Side-chain replacements in a nanobody against a protein-tyrosine-phosphatase

The starting design was a nanobody that sat against loops of a protein-tyrosine-phosphatase from Planctomycetota, using its CDR3 together with parts of CDR1, CDR2 and the framework. All structures and outcomes described here were computed, and none was measured. Residues are numbered sequentially along each chain, not by an antibody scheme.

Target sequence: MAADAVCALFVCEGNRHRSPTAEKLYSATPGVAARSAGLSSLARVELTEELLAWADVVFVMEARLEKLVRRRFVLGEKRLICLKIPDDYQFMQPELITVLTERLVPHLGEPK

Starting nanobody: QVQLQESGGGLVQPGGSLRLSCAASGFSFSGSEMSWVRQAPGEGREWVSDISPDGSETFYADSVKGRFTIARDNVKNTLYLLMDSLKSDDTAVYYCARIDPNSKSEYKPFTHWGQGTQVTVSS

Backbone model:
Amino acid sequence: MAADAVCALFVCEGNRHRSPTAEKLYSATPGVAARSAGLSSLARVELTEELLAWADVVFVMEARLEKLVRRRFVLGEKRLICLKIPDDYQFMQPELITVLTERLVPHLGEPK
Amino acid sequence: QVQLQESGGGLVQPGGSLRLSCAASGFSFSGSEMSWVRQAPGEGREWVSDISPDGSETFYADSVKGRFTIARDNVKNTLYLLMDSLKSDDTAVYYCARIDPNSKSEYKPFTHWGQGTQVTVSS
Repeated sequence: MAADAVCALFVCEGNRHRSPTAEKLYSATPGVAARSAGLSSLARVELTEELLAWADVVFVMEARLEKLVRRRFVLGEKRLICLKIPDDYQFMQPELITVLTERLVPHLGEPK
Repeated sequence: QVQLQESGGGLVQPGGSLRLSCAASGFSFSGSEMSWVRQAPGEGREWVSDISPDGSETFYADSVKGRFTIARDNVKNTLYLLMDSLKSDDTAVYYCARIDPNSKSEYKPFTHWGQGTQVTVSS
């Protein structure tokens, strides 16, 4: 029996710190399929229409990034949630994990 | 004075292979995450690959996964990009770049850049 997963896409600027941390936090979480991307052409995974189509819900780190996504892509009724997490953390930094967990649990449940 | 000097570019046929080198000086090479970034004619810069300071972690753009290998020699302070199965879309100037390990910013992670080496893939 296959379980349906919520396809969660995390978006930051460079896909180096914030969005990859969120992806890793939920990578083993039952019921969540996590992926991450960045809006910069220098991002490790650049955001695309295909990734947006894959996602059930999109989490962006900053209001500025939310505005860019809305300007560059056709979202329709796609859920887009701004986490308001500033560009001030390293990958897997404990303080980043804490704030991501706090803001994502209401939407995705506890990470495993 | 920080210096990054790329070499090893050239003209190759599709399906061919090429090895790029980047000689580094003027900073703690072994303490720095290093990157390859490329720029095709008329386009913006595109990230290619990163390697951690000790070489234990490597990261690749989807467009090059399985074809390119990043490597480093911390004794010789040299960064490498081994490129196999080259395609016309790989034609670009390839830049070596340093990432400051203490930077928390995703906007400008690259602190220093080389002058670039041209790779041209054509039949």

In the binder's CDR3, E106 reached into the target loop running from C12 to R18, hydrogen bonding to its backbone and forming a salt bridge with R18. Binder residues P101, K104 and S105 lay along the target stretch from D87 to Q90. Elsewhere, the binder's V37, W47 and F110 gathered around target L42, while its E33 and D50 paired with target R44, and D50 with target R16 as well.

A script chose the replacements. Each candidate was built from, and compared with, the best design up to that point, called the parent.

The first candidate, F59E in CDR2, ranked far worse than the parent. The phenylalanine had rested against target R44, and with glutamate there the complex could not be modelled with confidence. An acid might seem a natural partner for arginine, but arginine also packs well on aromatic rings, and that packing was probably what this position supplied.

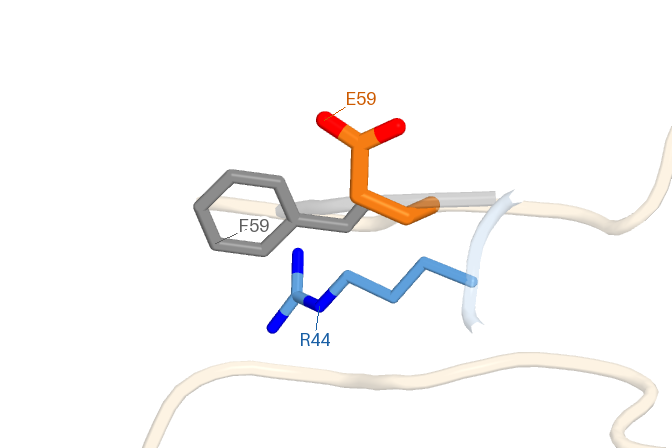
Binder replacement F59E, with the old side chain in gray, the new one in orange and target R44 in blue. These views use one predicted model apiece and draw its polar contacts as dashes; the text goes by what most predictions agree on, which may be fewer bonds.

Y107F, in CDR3, left predicted binding about the same. Phenylalanine lay against target E13 as tyrosine had, and its backbone gained a hydrogen bond to target D87. Binder E106 lost its bond to target G14 and its packing on D87. The tyrosine hydroxyl appeared dispensable, and the parent stayed.

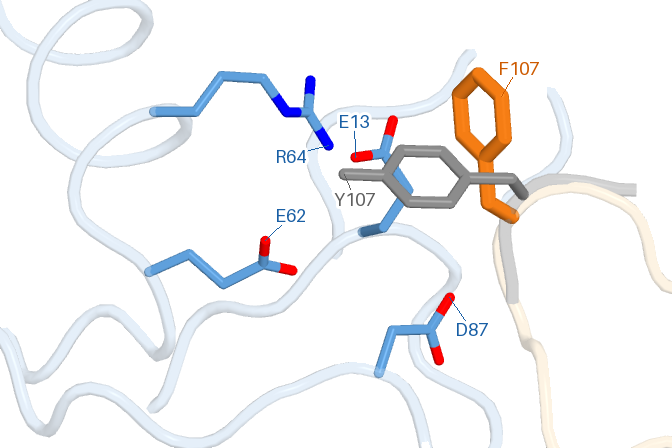
Y107F on the binder, with target E13, E62, R64 and D87.

With K104H, also in CDR3, the modelled interaction got weaker. Lysine had stretched along target D88, Y89 and Q90 while its backbone bonded to target H17. No reliable arrangement emerged for the candidate. Histidine is shorter and mostly neutral, so it plausibly lacked the reach or charge suited to a surface containing an aspartate.

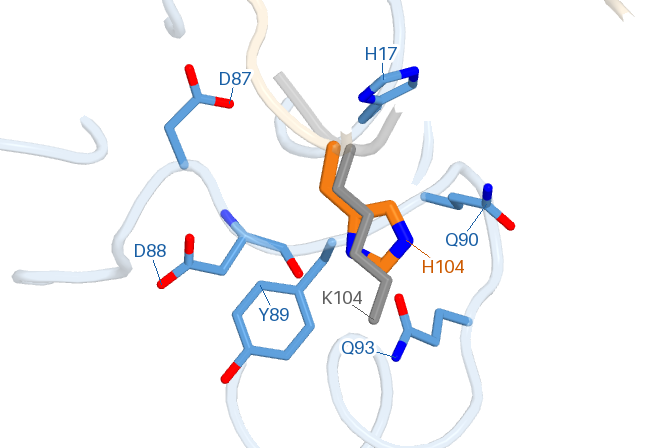
K104H among target H17, D87, D88, Y89, Q90 and Q93.

Shortening a CDR1 acid with E33D made no real difference to the ranking. Glutamate had formed a salt bridge with target R44, whereas aspartate found no lasting partner, and binder E106 lost a hydrogen bond to the backbone of target N15. This suggested that the bridge contributed little on balance.

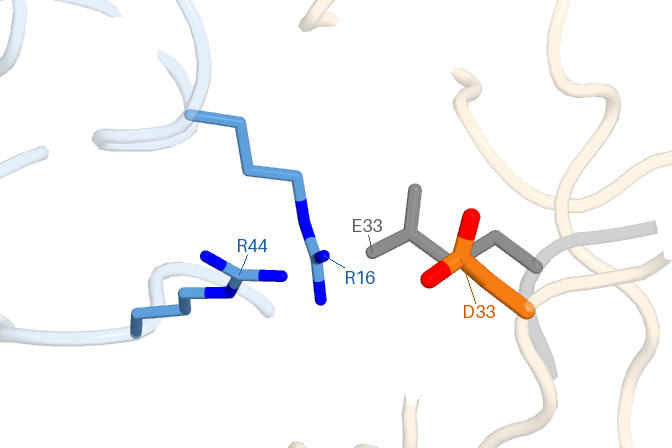
E33D shown with target R16 and R44.

The CDR3 candidate K104R was predicted to bind about as well as the parent. Arginine kept the contacts with target H17, D88 and Y89, adding a salt bridge to D88 and hydrogen bonds to the backbone of D88 and Y89. Its packing on target Q90 went, as did that of binder E106 on target D87. A long, positive side chain seemed to fit here, but the added bonds brought no net advantage, and lysine stayed.

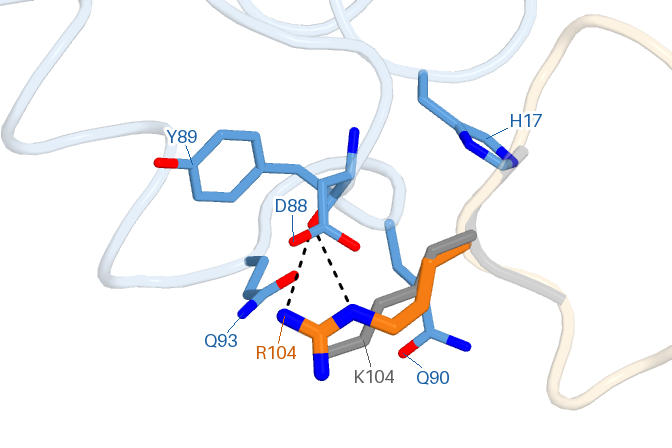
K104R beside target H17, D88, Y89, Q90 and Q93.

N102Y ranked level with the parent. This CDR3 asparagine only grazed target Q90, and tyrosine did no more. The larger ring evidently found no additional surface to cover at this edge of the interface.

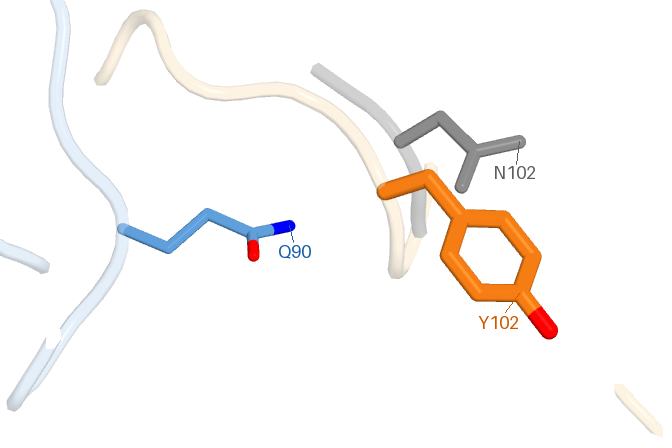
N102Y and target Q90.

F110L, further along CDR3, was a predicted loss. Phenylalanine had been part of the hydrophobic cluster around target L42, and the leucine candidate could not be placed on the target with any certainty. Leucine is also hydrophobic, so the size and flat face of the ring were probably what mattered.

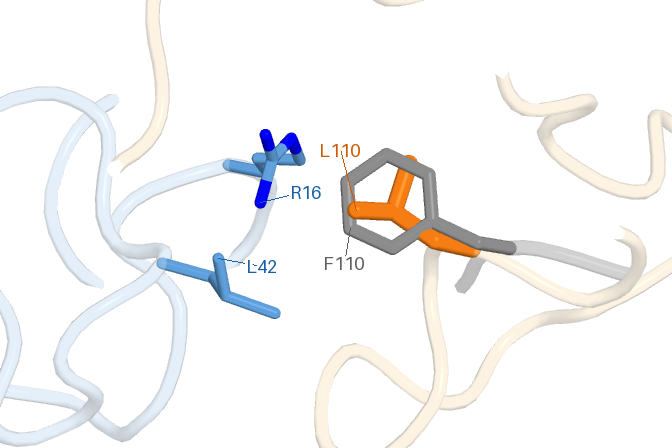
F110L with target R16 and L42.

Reversing a CDR2 charge with D50K made predicted binding far weaker. Aspartate had formed salt bridges with target R16 and R44. The candidate gave no dependable structure to inspect, but lysine would be expected to remove that pairing and bring a positive charge toward both arginines.

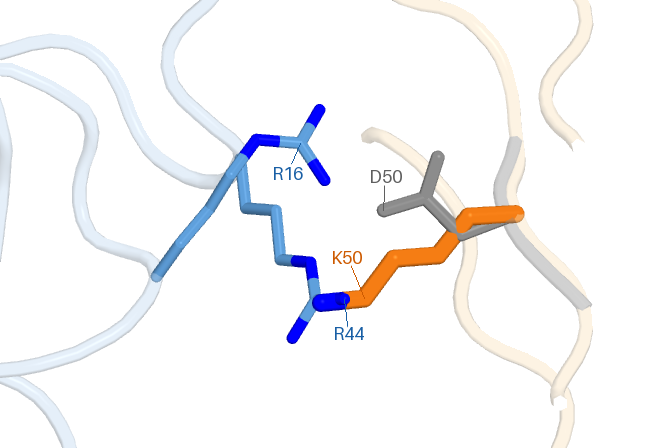
D50K laid onto the parent's pose, with target R16 and R44.

S105F, in CDR3, was predicted to bind worse. Serine had hydrogen bonded to target D87, and the position of the altered binder was uncertain. Phenylalanine has no hydroxyl and needs much more room, so either the missing bond or crowding next to binder E106 could have been responsible.

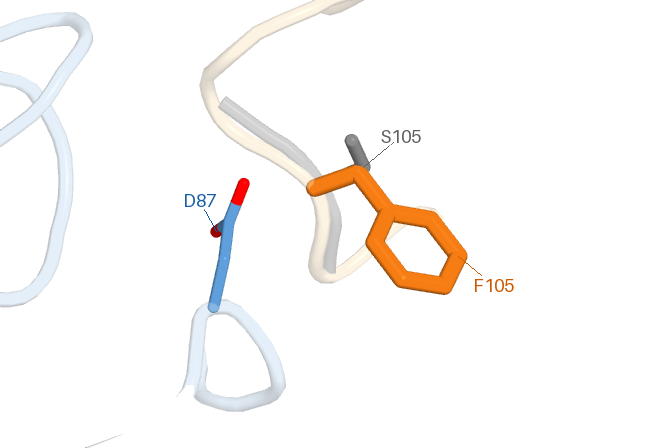
S105F next to target D87.

D50Q put a neutral amide in CDR2 and produced a large predicted loss. The parent's salt bridges to target R16 and R44 could not be made by glutamine, and no trustworthy pose was found. Since both glutamine and lysine fared badly, repulsion alone could not explain the pattern. Loss of the short, negatively charged side chain was the likelier common cause.

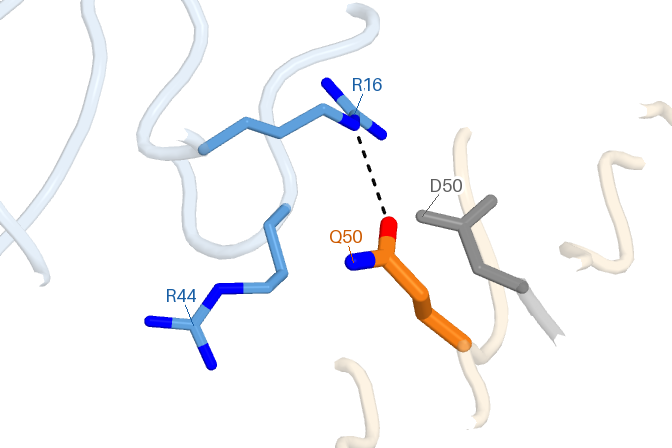
D50Q with target R16 and R44.

F59Y left the modelled interaction essentially unchanged and was not kept. Tyrosine packed against target R44 just as phenylalanine had. Set beside the glutamate result, this supported the idea that this CDR2 position relied on its aromatic ring, with an added hydroxyl making little difference.

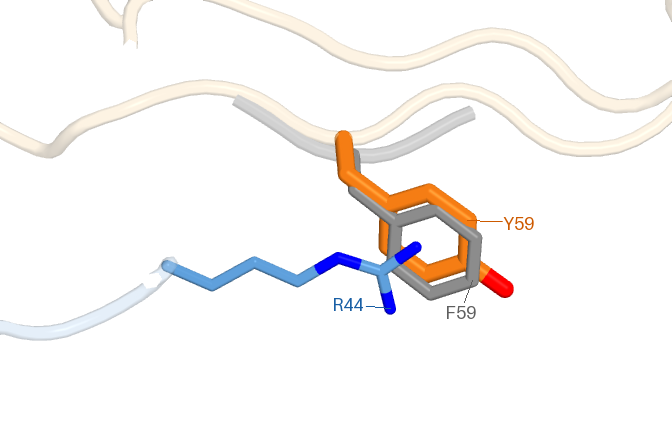
F59Y alongside target R44.

The CDR3 replacement P101Q ranked about the same as the parent. Proline's backbone had hydrogen bonded to target Q90, which glutamine merely brushed, but the backbone of binder N102 took over that bond. New backbone bonds also joined binder W47 to target S41 and binder K104 to target Y89, while binder E106 lost its bond to target G14 and its packing on D87. These shifts apparently balanced out, and the starting design remained the parent.

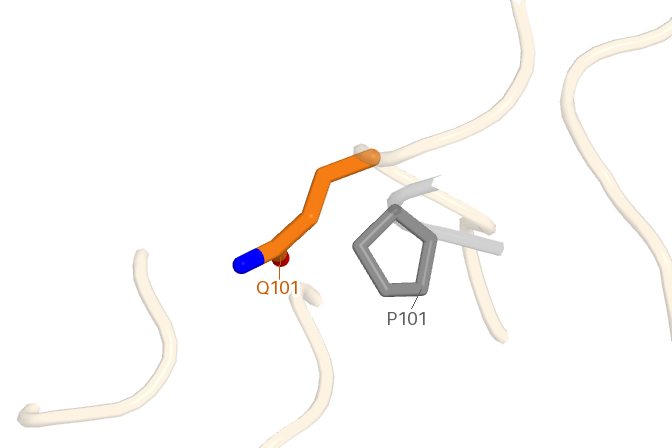
P101Q on the binder, with no target residue near enough to be drawn.

E33I, in CDR1, was a predicted gain, and this candidate became the parent. The salt bridge with target R44 disappeared, isoleucine made no persistent contact with the target, and binder E106 stopped packing on target D87. The contacts therefore did not explain the result. Aspartate had also given up the bridge without any gain, so something about isoleucine itself, perhaps its hydrophobic packing within the binder, may have helped.

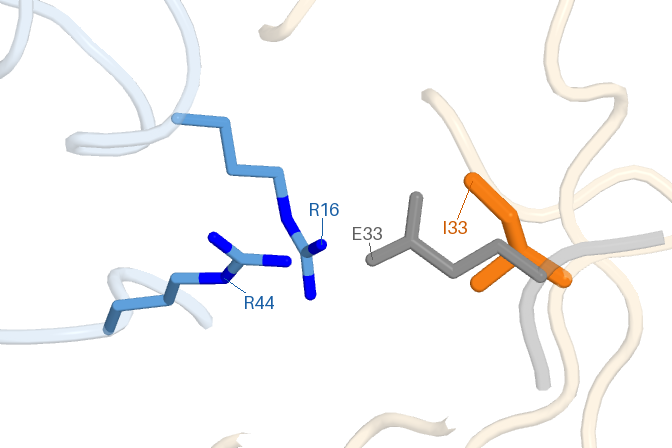
E33I with target R16 and R44.

On the parent now carrying I33, the CDR3 replacement I99Y ranked worse. Isoleucine had scarcely reached target R16, whereas tyrosine packed against it. Meanwhile binder E106 regained its packing on target D87 but lost a hydrogen bond to the backbone of R16. The bulkier ring may have disturbed the seating of CDR3, at a cost that outweighed the new contact.

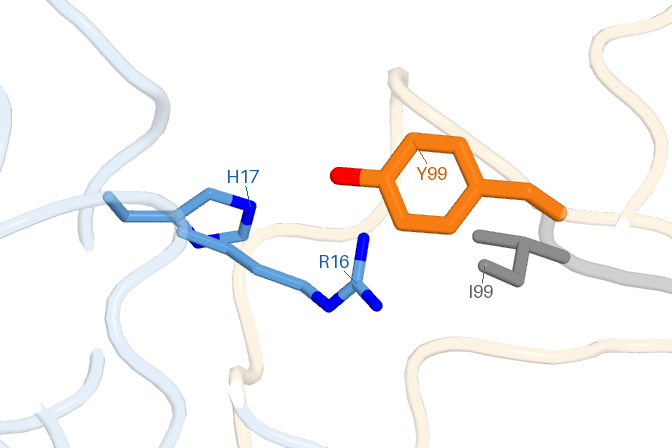
I99Y beside target R16 and H17.

Removing a CDR3 side chain with N102G had no appreciable effect on predicted binding. Glycine, like asparagine, made only glancing contact with target Q90, though binder E106 picked up packing on target R16. With tyrosine and glycine both tolerated, side-chain size seemed unimportant here. The parent was retained.

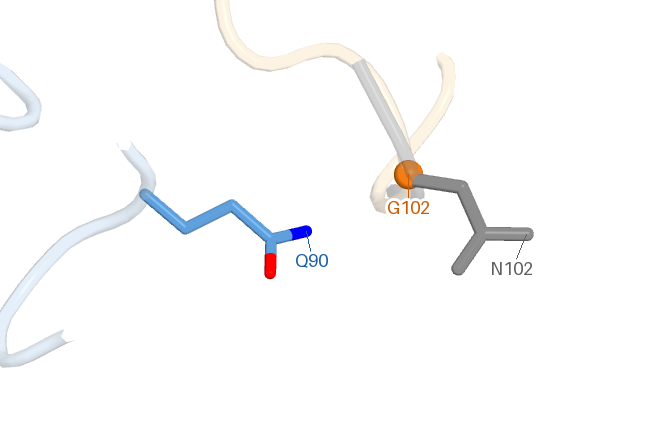
N102G and target Q90.

With Y107R in CDR3, the modelled interaction got stronger, and the replacement was carried forward alongside E33I. Arginine preserved the packing on target E13 and the backbone hydrogen bond to target D87 that tyrosine made in this parent, and binder E106 now packed on E13 too. A positive charge near these acids may have helped, which would fit the lack of change with neutral phenylalanine. That explanation remained tentative, because no salt bridge appeared and the arginine also lay near the like charge of target R64.

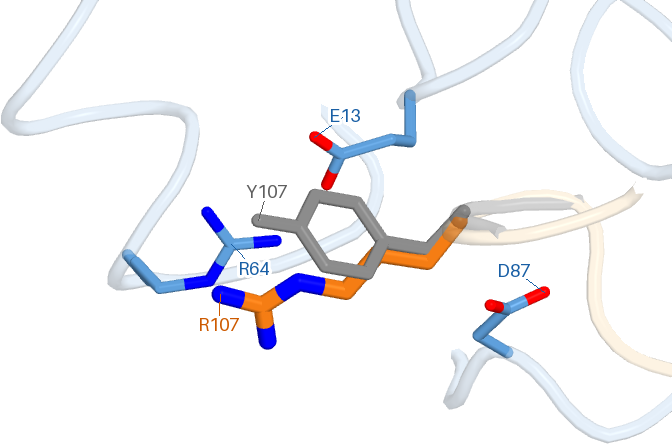
Y107R among target E13, R64 and D87.

K108N, at the neighbouring CDR3 position, ranked on a par with the new parent and was not adopted. Neither lysine nor asparagine engaged the target consistently, which probably explained why the charge mattered little. Binder E106 lost its packing and hydrogen bond with target E13 without an evident penalty.

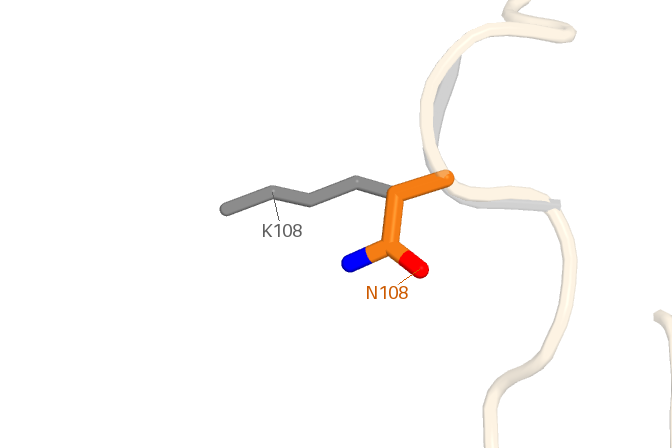
K108N on the binder, with no target residue within drawing distance.

N102G, tried on the parent carrying both I33 and R107, left predicted binding much as it was. This time the glycine backbone hydrogen bonded to target Q90, which asparagine had only skimmed. Binder E106 gained bonds to the backbone of target G14, N15 and R18, while losing its bond to E13 and its packing on E13 and G14. The glutamate seemed to be trading partners within the same loop, and the parent stayed.

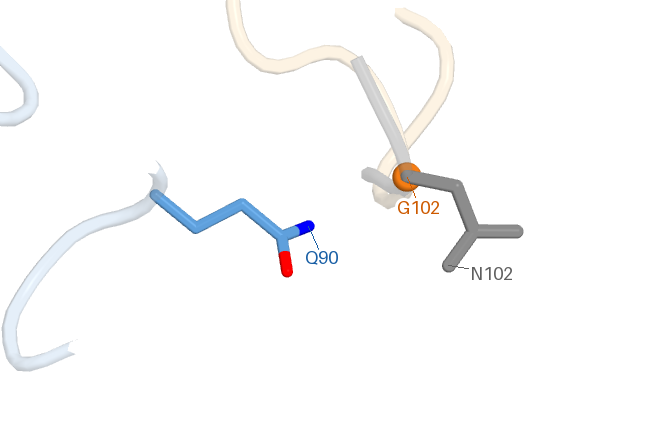
N102G in the binder carrying E33I+Y107R, with target Q90.

The best design overall was therefore E33I+Y107R. It ranked far better than the starting nanobody, although its interface was predicted with only moderate confidence.

Final nanobody: QVQLQESGGGLVQPGGSLRLSCAASGFSFSGSIMSWVRQAPGEGREWVSDISPDGSETFYADSVKGRFTIARDNVKNTLYLLMDSLKSDDTAVYYCARIDPNSKSERKPFTHWGQGTQVTVSS

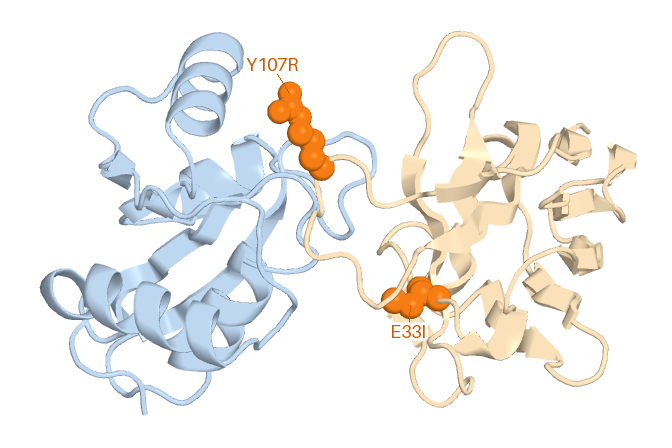
The whole final complex, with the target in pale blue, the binder in pale orange and the side chains from E33I+Y107R as orange spheres.

Taken together, the predictions favored a binder that met target R16 and R44 with an aspartate at position 50, and laid an aromatic ring, phenylalanine or tyrosine, against R44 from position 59. They preferred phenylalanine to leucine at binder position 110, against target L42. Along the target's D87 to Y89 stretch, they favored a small hydrogen-bonding serine at binder position 105 and a long, positive lysine or arginine at 104. Binder E106 remained lodged in the target's C12 to R18 loop, and binder V37, R45, W47 and P109 kept their contacts, but none of these was replaced, so their requirements went untested.

The predicted gains came from isoleucine at binder position 33 and arginine at 107, while positions 101, 102 and 108 tolerated what was tried. The changes to avoid, by these predictions, were removing the acid at 50, giving up the rings at 59 or 110, putting histidine at 104, and introducing bulky aromatics at 99 or 105. An added salt bridge or packing contact was not, by itself, a dependable sign of stronger predicted binding.